# Editing a nanobody against a PilZ domain-containing protein

The target was a PilZ domain-containing protein from the Rhizobium/Agrobacterium group.

Target sequence: MRTLKAARIILKSGFSTFNCIVKNISASGAKLTGDNFLELPDEFDLLLDGGKKVHCVVRWRKISEIGVEFA

Starting nanobody, numbered sequentially along the chain: QVQLQESGGGLVQAGGSLRLSCAASGRTSSILEMGWFRQAPGKEREFVAAIELRRGRTKYVDSVKGRFTISRDNSKNTVYLEMNSLKPEDTAVYYCGAADLISPRDTSPEVYDYWGQGTQVTVSS

Predicted complex (target, then binder):
Amino acid sequence: MRTLKAARIILKSGFSTFNCIVKNISASGAKLTGDNFLELPDEFDLLLDGGKKVHCVVRWRKISEIGVEFA
Amino acid sequence: QVQLQESGGGLVQAGGSLRLSCAASGRTSSILEMGWFRQAPGKEREFVAAIELRRGRTKYVDSVKGRFTISRDNSKNTVYLEMNSLKPEDTAVYYCGAADLISPRDTSPEVYDYWGQGTQVTVSS
């Protein structure tokens, strides 16, 4: 489902957060757009609109898109 | 499009070494990952090693860890596979692949968009 909602990527290192847009989301994963995706670790947390936090594992990444699985 | 040209294959005795090269040309600015695959007679193409061109992160199939090293020279749009301690079971046609994405856990050839013609590596016992 296409959503175009803002979200935040949260790294385990603490204060590092990055804004992104959720383009598609399902029960099992999401496609995100944003900047600097080539530098992200292969796992991170995603803070969704409404406060829900979900753990993500990178399935694939491009320059400005990333496909994740929810763990 | 993107063209890939492998070189450096040949015949070598077991325990020997070879260095493969793969030069990319054409519209290379979108390529984010390059890798090496091999295909022995009667088998499917299998993953050997890959490297992220921007970050330099590498991955290897377990059977070549400690023996093979993948590296890149971005100024030449070229990746290398340094193969040491070669075994007869390494005998195969080695193919270079390139992809416009990075897939950390998926080593399937299906994630690669471009392929070279292959270079033969033969390891005699």
């Amino acid at each position: 489902m296409r959503t175009l909602k803002a979200a935040r990527i949260i790294l385990k290192s603490g204060f590092s957060t990055f804004n992104c847009i959720v383009k598609n989301i399902s029960a099992s994963g999401a496609k995100l757009t944003g900047d600097n995706f080539l530098e992200l670790p292969d796992e991170f947390d995603l803070l969704l609109d409404g406060g829900k936090k979900v753990h993500c594992v990178v399935r694939w990444r491009k320059i400005s898109e990333i496909g994740v699985e929810f763990a | 499009q993107v063209q890939l040209q492998e070189s450096g294959g040949g015949l070598v005795q077991a325990g020997g070494s070879l260095r493969l090269s793969c030069a990319a040309s054409g519209r290379t600015s979108s390529i984010l990952e390059m890798g090496w695959f091999r295909q022995a007679p009667g088998k499917e193409r299998e993953f050997v090693a890959a490297i992220e061109l921007r970050r330099g992160r590498t991955k290897y199939v377990d059977s070549v860890k400690g023996r093979f090293t993948i590296s890149r020279d971005n100024s030449k749009n070229t990746v290398y596979l340094e193969m040491n301690s070669l075994k007869p079971e390494d005998t195969a046609v080695y193919y270079c692949g390139a992809a416009d994405l990075i897939s950390p856990r998926d080593t399937s050839p299906e994630v690669y968009d471009y392929w070279g013609q292959g270079t033969q590596v033969t390891v005699s016992s």

All structures and changes in binding described here were computed, and none was checked by experiment.

## R54→V/R55→F/S103→Q

R54→V/R55→F/S103→Q scored far below the starting design. In the binder's CDR2, R54 had rested on target L38 and R55 had hydrogen-bonded to the backbone of target E39 and L40, while S103 in CDR3 had bonded to the backbone of target R59. The mutant could not be placed reliably, leaving the damaging edit unidentified.

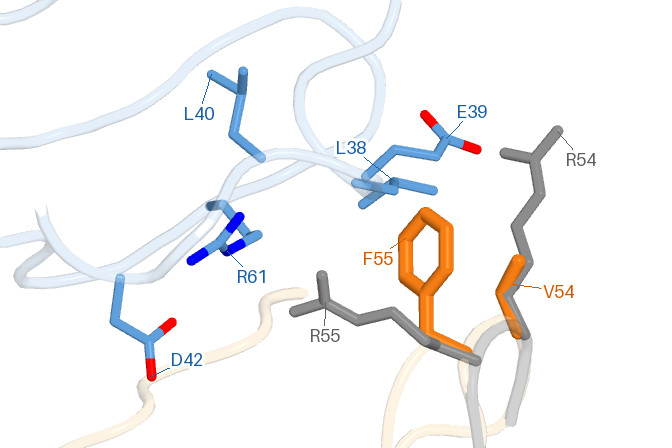
R55→F and R54→V laid onto the earlier pose near target L38, E39 and L40, with old side chains gray, new ones orange and target residues blue. The close-ups each come from a single predicted structure, whose polar contacts are dashed; the text goes by what most predictions agree on, which may be fewer bonds.

## L32→F/P104→Q

L32→F/P104→Q was predicted to destabilize the starting complex severely. L32 in CDR1 had touched target L38, K62 and I63, and binder P104 had sat against target D42 and V58. No dependable binding mode emerged; added bulk or the loss of proline's rigidity could have been responsible.

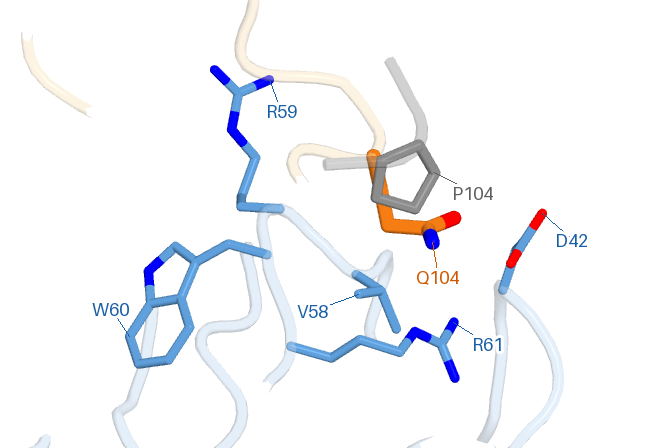
P104→Q beside target D42, V58 and R59.

## R54→A/R55→T/D100→E

R54→A/R55→T/D100→E was expected to enhance affinity and became the best design so far. Binder A54 still reached target L38, T55 lay against target E39, and E100, like the aspartate before it, only grazed target K62. The backbone hydrogen bonds of R55 were gone, but binder R57 now bonded to the backbone of target L38 and L40.

Removing positive charge near target R61 may have helped, although no edit was isolated. The gain came despite binder E52 approaching the like-charged target D42, L32 leaving target I63, and S103 losing its bond to target R59.

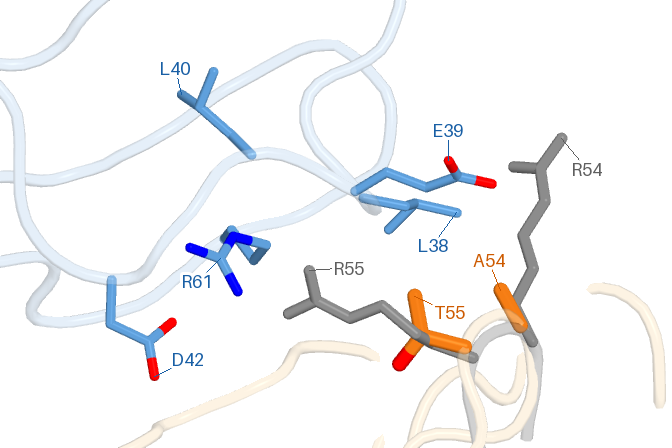
R55→T and R54→A beside target L38, E39, L40 and R61.

## E100→L

E100→L scored about level with the best design so far and was not kept. Leucine, like glutamate, only brushed target K62, which suggested that charge mattered little at this peripheral position.

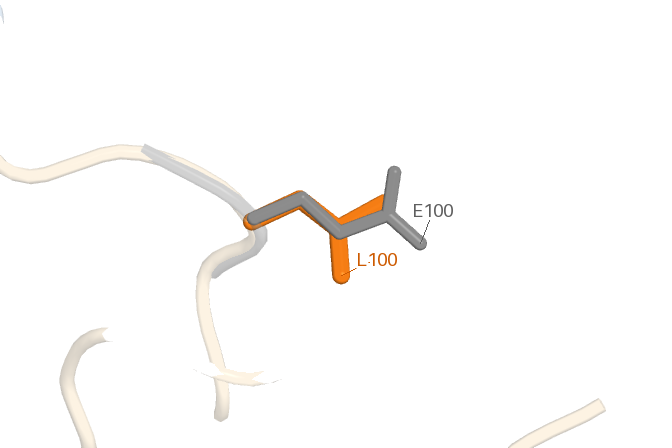
E100→L, with no target residue close enough to be drawn.

## R57→V/E100→M

With R57→V/E100→M, affinity was expected to fall sharply, and the modelled placement was unreliable. Binder R57 had formed a salt bridge with target D42 as well as its backbone hydrogen bonds, and a valine side chain could supply neither. Since position 100 had tolerated leucine, losing the arginine was the likelier cause, even though it had sat near the positive target R61.

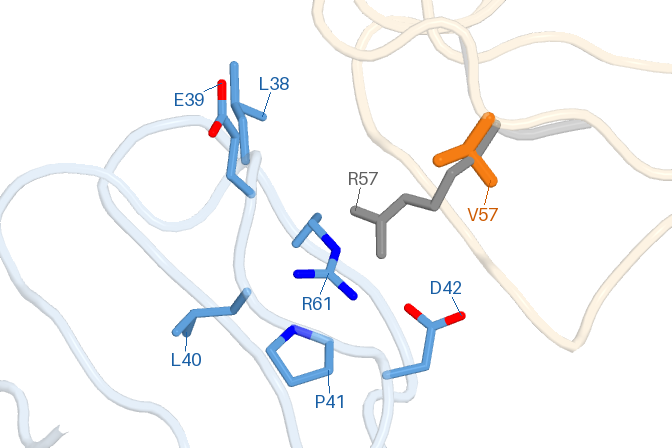
Binder R57→V among target L38, L40, D42 and R61.

## T55→L

T55→L scored below the best design so far. Leucine still lay against target E39, and the unfavorable approach of binder E52 to target D42 disappeared, so the contacts did not explain the decline. A larger, wholly nonpolar group may simply have suited the acidic neighbor less well.

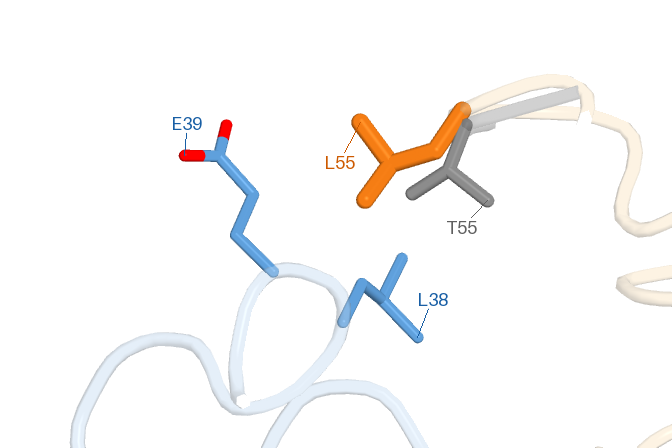
T55→L next to target L38 and E39.

## L101→V/R105→Y

L101→V/R105→Y was predicted to stabilize the complex, and both edits were carried forward. The shorter valine preserved leucine's contacts with target W60 and K62. Tyrosine gave up arginine's salt bridge to target E43, stayed against target V57 and added contact with target D42. A broad aromatic ring may have been worth more here than an ion pair, whose attraction is partly offset by the cost of shedding water.

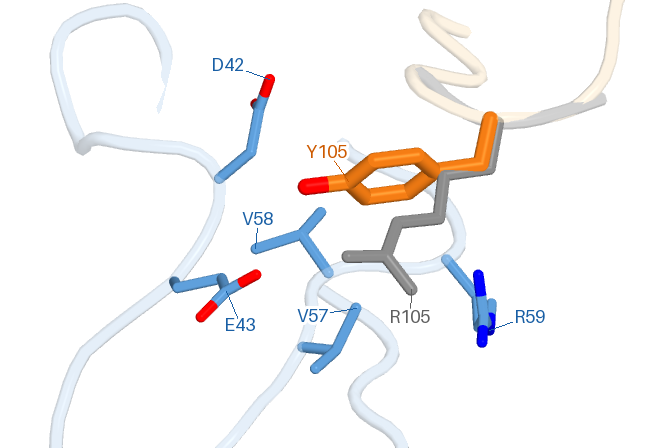
R105→Y beside target D42, E43 and V57.

## I102→L/Y105→H

I102→L/Y105→H fell far below the new best design so far. Binder I102 had lain against target R61, the two backbones joined by a hydrogen bond, while Y105 had covered target D42 and V57. Both replacements were chemically modest, but without a trustworthy model of the complex their contacts could not be read.

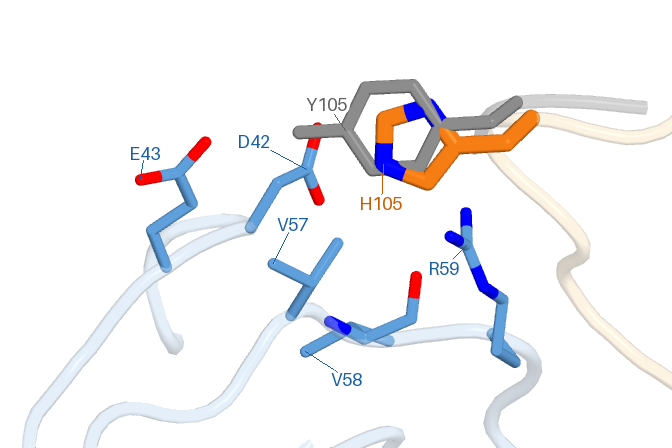
Y105→H near target D42, E43 and V57.

## S103→H

S103→H was expected to enhance affinity and joined the best design so far. By this stage the serine was only skimming target R59 and W60, whereas histidine settled against W60. The gain belonged to this edit alone, and plausibly came from the imidazole ring offering more surface to the tryptophan.

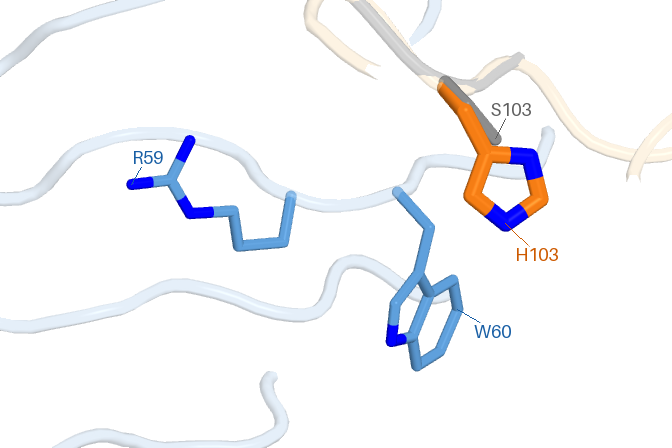
S103→H beside target R59 and W60.

## L32→F/Y105→R

L32→F/Y105→R was predicted to destabilize the complex. Phenylalanine kept the contact with target L38 but exchanged target K62 for I63. Arginine recovered the salt bridge to target E43 and retained target V57, while giving up target D42. This was consistent with a preference for tyrosine at 105, though the phenylalanine could also have contributed.

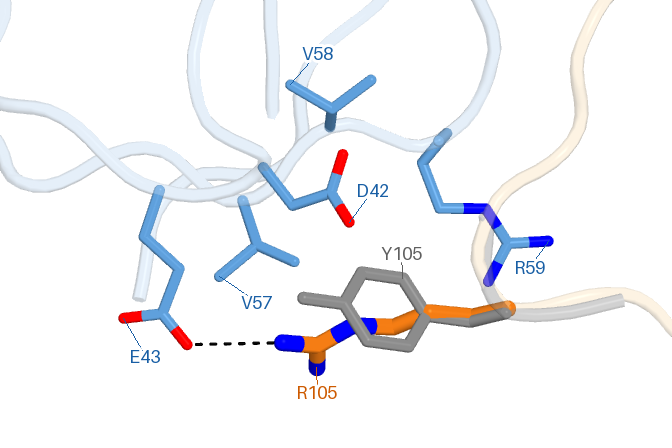
Y105→R with target D42, E43 and V57.

## L32→S/R57→I

L32→S/R57→I was expected to reduce affinity greatly, and no credible arrangement of the two proteins was found. Serine removed most of the nonpolar surface that had met target L38 and K62. Isoleucine could reproduce neither arginine's hydrogen bonds to the target backbone nor its salt bridge to target D42. Either loss might have been enough.

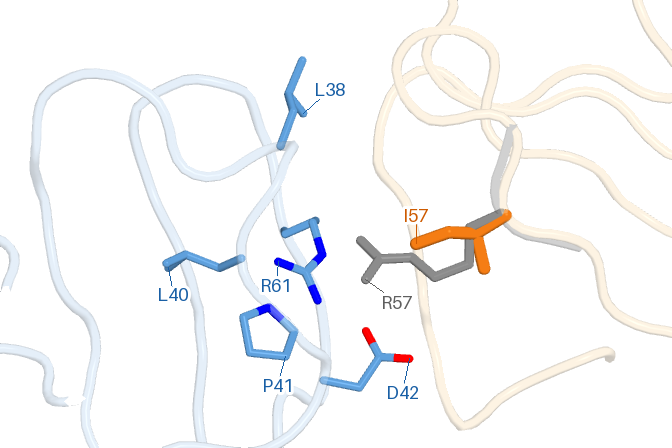
R57→I laid onto the earlier pose, near target L38, L40 and D42.

## V101→A/H103→T

V101→A/H103→T scored far below the best design so far. Both original side chains had leaned on target W60. Alanine reached only target K62, threonine scarcely met target R59 and W60, and binder A54 also lost target L38. Uncovering the tryptophan was a reasonable explanation, although the share of each edit was unknown.

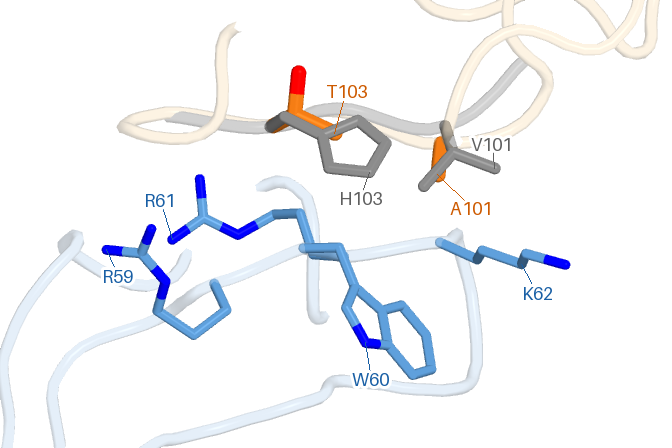
V101→A and H103→T around target R59, W60 and K62.

## L32→V/E52→W/P104→K

A large destabilization was predicted for L32→V/E52→W/P104→K. Replacing binder E52 removed a negative charge near target D42, but introduced a bulky ring. The other edits shortened the side chain facing target L38 and K62 and took away the proline against target D42 and V58. The resulting complex was too uncertain to show which change mattered.

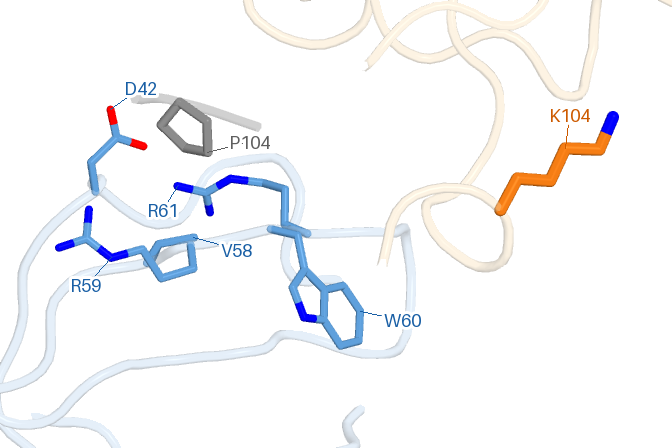
P104→K laid onto the earlier pose, near target D42, V58 and R61.

## V101→I/P104→I/Y105→P

V101→I/P104→I/Y105→P was expected to reduce affinity substantially. Binder I101 kept target W60 and K62, and I104 kept target D42 and V58 while adding contact and a main-chain hydrogen bond with target R59. Proline at 105, however, abandoned target D42 and V57 and only grazed R59, and binder A54 came away from target L38. These losses, perhaps with a change in loop shape from moving the proline, apparently outweighed the new bond.

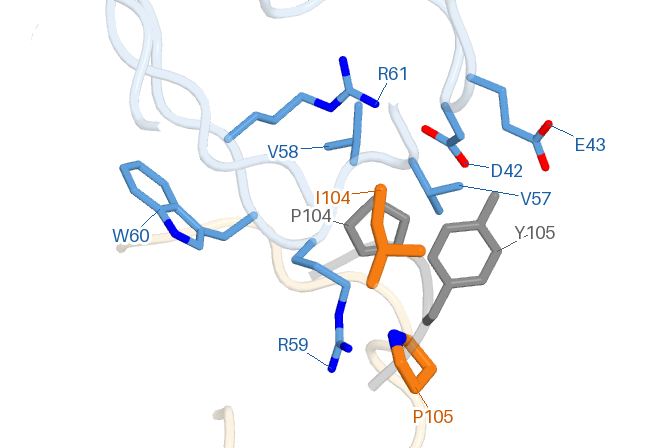
P104→I and Y105→P beside target D42, V57, V58 and R59.

## V101→R/Y105→G

V101→R/Y105→G scored far below the best design so far and gave no convincing bound structure. In the earlier geometry, arginine would have brought positive charge beside target K62, and glycine would have left target D42 and V57 without the tyrosine ring. Both were plausible costs, but they could not be separated.

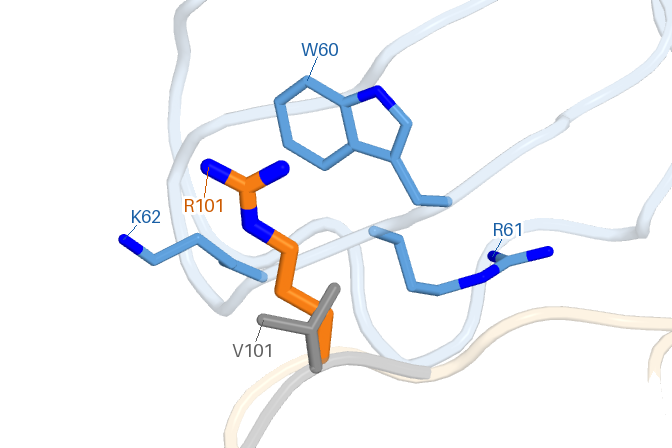
V101→R near target W60, R61 and K62.

## T55→S

T55→S left predicted affinity essentially unchanged, and threonine was retained. Lacking threonine's methyl group, serine made only glancing contact with target L38 and E39. Binder R57 also lost its salt bridge to target D42, hinting that this ion pair was not the whole of that arginine's value.

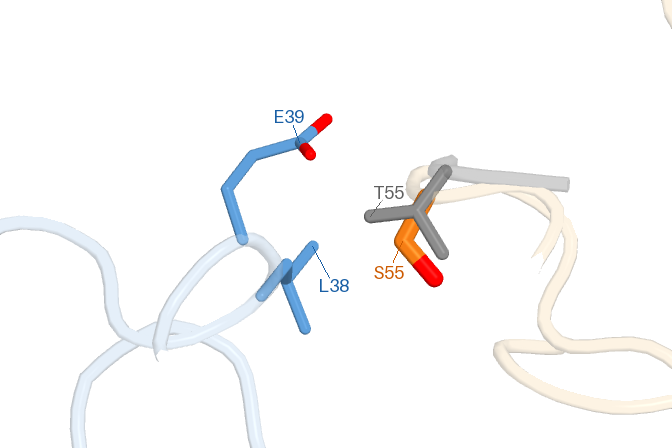
T55→S next to target L38 and E39.

## T55→R/V101→D

T55→R/V101→D was predicted to destabilize the complex strongly. The restored arginine again hydrogen-bonded to the backbone of target E39 and L40 and formed a salt bridge with target D42, but sat near the positive target R61. Binder E52 was no longer close to D42, while binder A54 and R57 both lost their interactions with target L38.

Aspartate at 101 touched target K62 but no longer W60. As with alanine there, a large decline accompanied loss of the tryptophan contact, though the rearranged CDR2 contacts may have shared the blame.

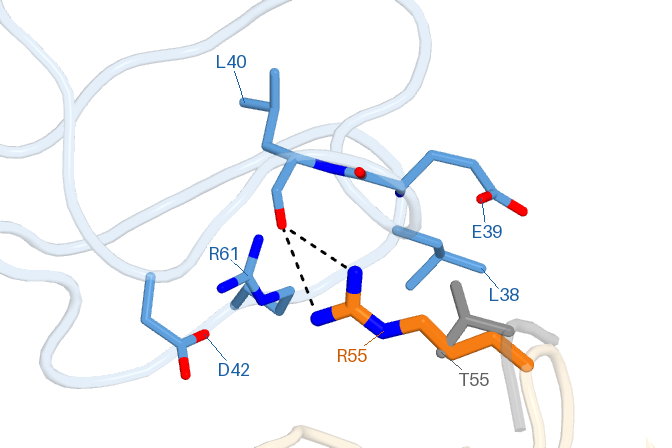
T55→R among target E39, L40, D42 and R61.

## I102→W

I102→W was expected to reduce affinity drastically, and the mutant's position on the target was unresolved. Isoleucine had combined side-chain contact with a main-chain hydrogen bond to target R61. The much larger indole probably could not fit where the two backbones ran so close.

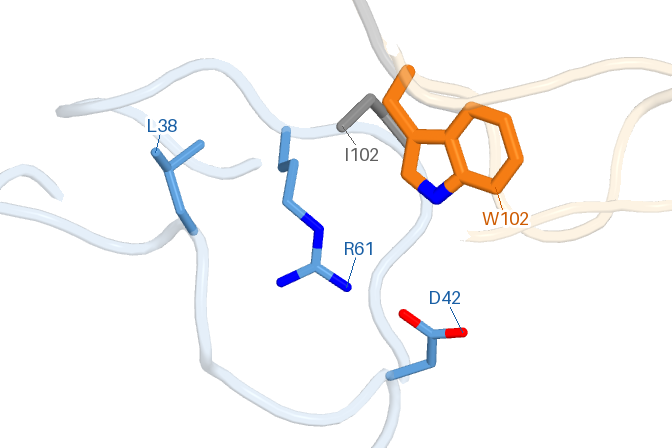
I102→W near target L38, D42 and R61.

## I102→L

I102→L on its own scored far below the best design so far. Leucine preserved both the contact and the backbone hydrogen bond with target R61, so the contacts offered no explanation. Isoleucine's β-branch, which leucine and tryptophan both lack, may have favored the extended backbone suited to pairing with a target strand.

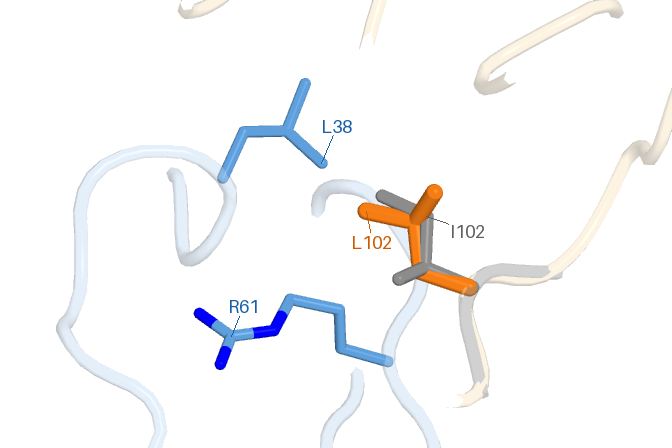
I102→L beside target L38 and R61.

## R54→A/R55→T/D100→E/L101→V/S103→H/R105→Y

The best design overall carried R54→A/R55→T/D100→E/L101→V/S103→H/R105→Y. It scored far above the starting nanobody, and its interface was predicted with confidence.

Final sequence: QVQLQESGGGLVQAGGSLRLSCAASGRTSSILEMGWFRQAPGKEREFVAAIELATGRTKYVDSVKGRFTISRDNSKNTVYLEMNSLKPEDTAVYYCGAAEVIHPYDTSPEVYDYWGQGTQVTVSS

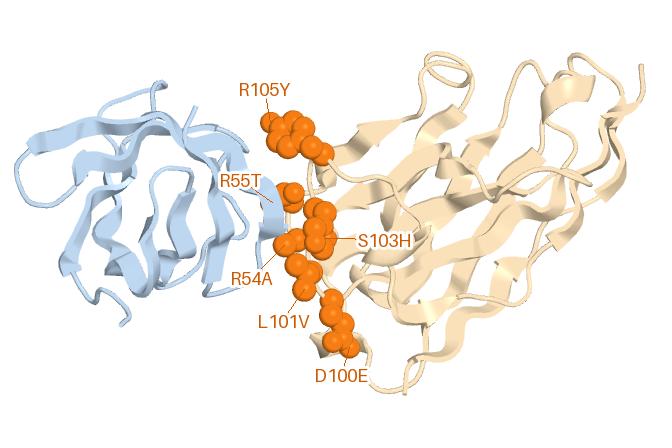
The whole final complex, with the target pale blue, the binder pale orange and side chains that differ from the start as orange spheres.

## What the predictions favored

Along the target segment from V57 to K62, the predictions favored a closely fitted CDR3. The clearest requirement was isoleucine at binder position 102, paired backbone to backbone with target R61; even leucine was a costly substitute. Target W60 was best served by a medium-sized nonpolar residue at 101, such as valine, together with histidine at 103. Proline at 104 and tyrosine at 105 covered target D42, V57 and V58, although these positions were only ever edited alongside others.

At the target loop from L38 to D42, the favored CDR2 had alanine at 54, a small hydroxyl-bearing residue at 55, and arginine at 57 donating hydrogen bonds to the target backbone. Binder L32 supplied nonpolar contact with target L38 and K62, while position 100 accepted glutamate or leucine about equally.

The changes to avoid, on these predictions, were replacing binder I102 or putting leucine at 55 and, on the weaker evidence of combined edits, replacing binder L32, R57, P104 or Y105, or making 101 tiny or charged. Extra salt bridges and hydrogen bonds did not rescue mutants that gave up close packing elsewhere.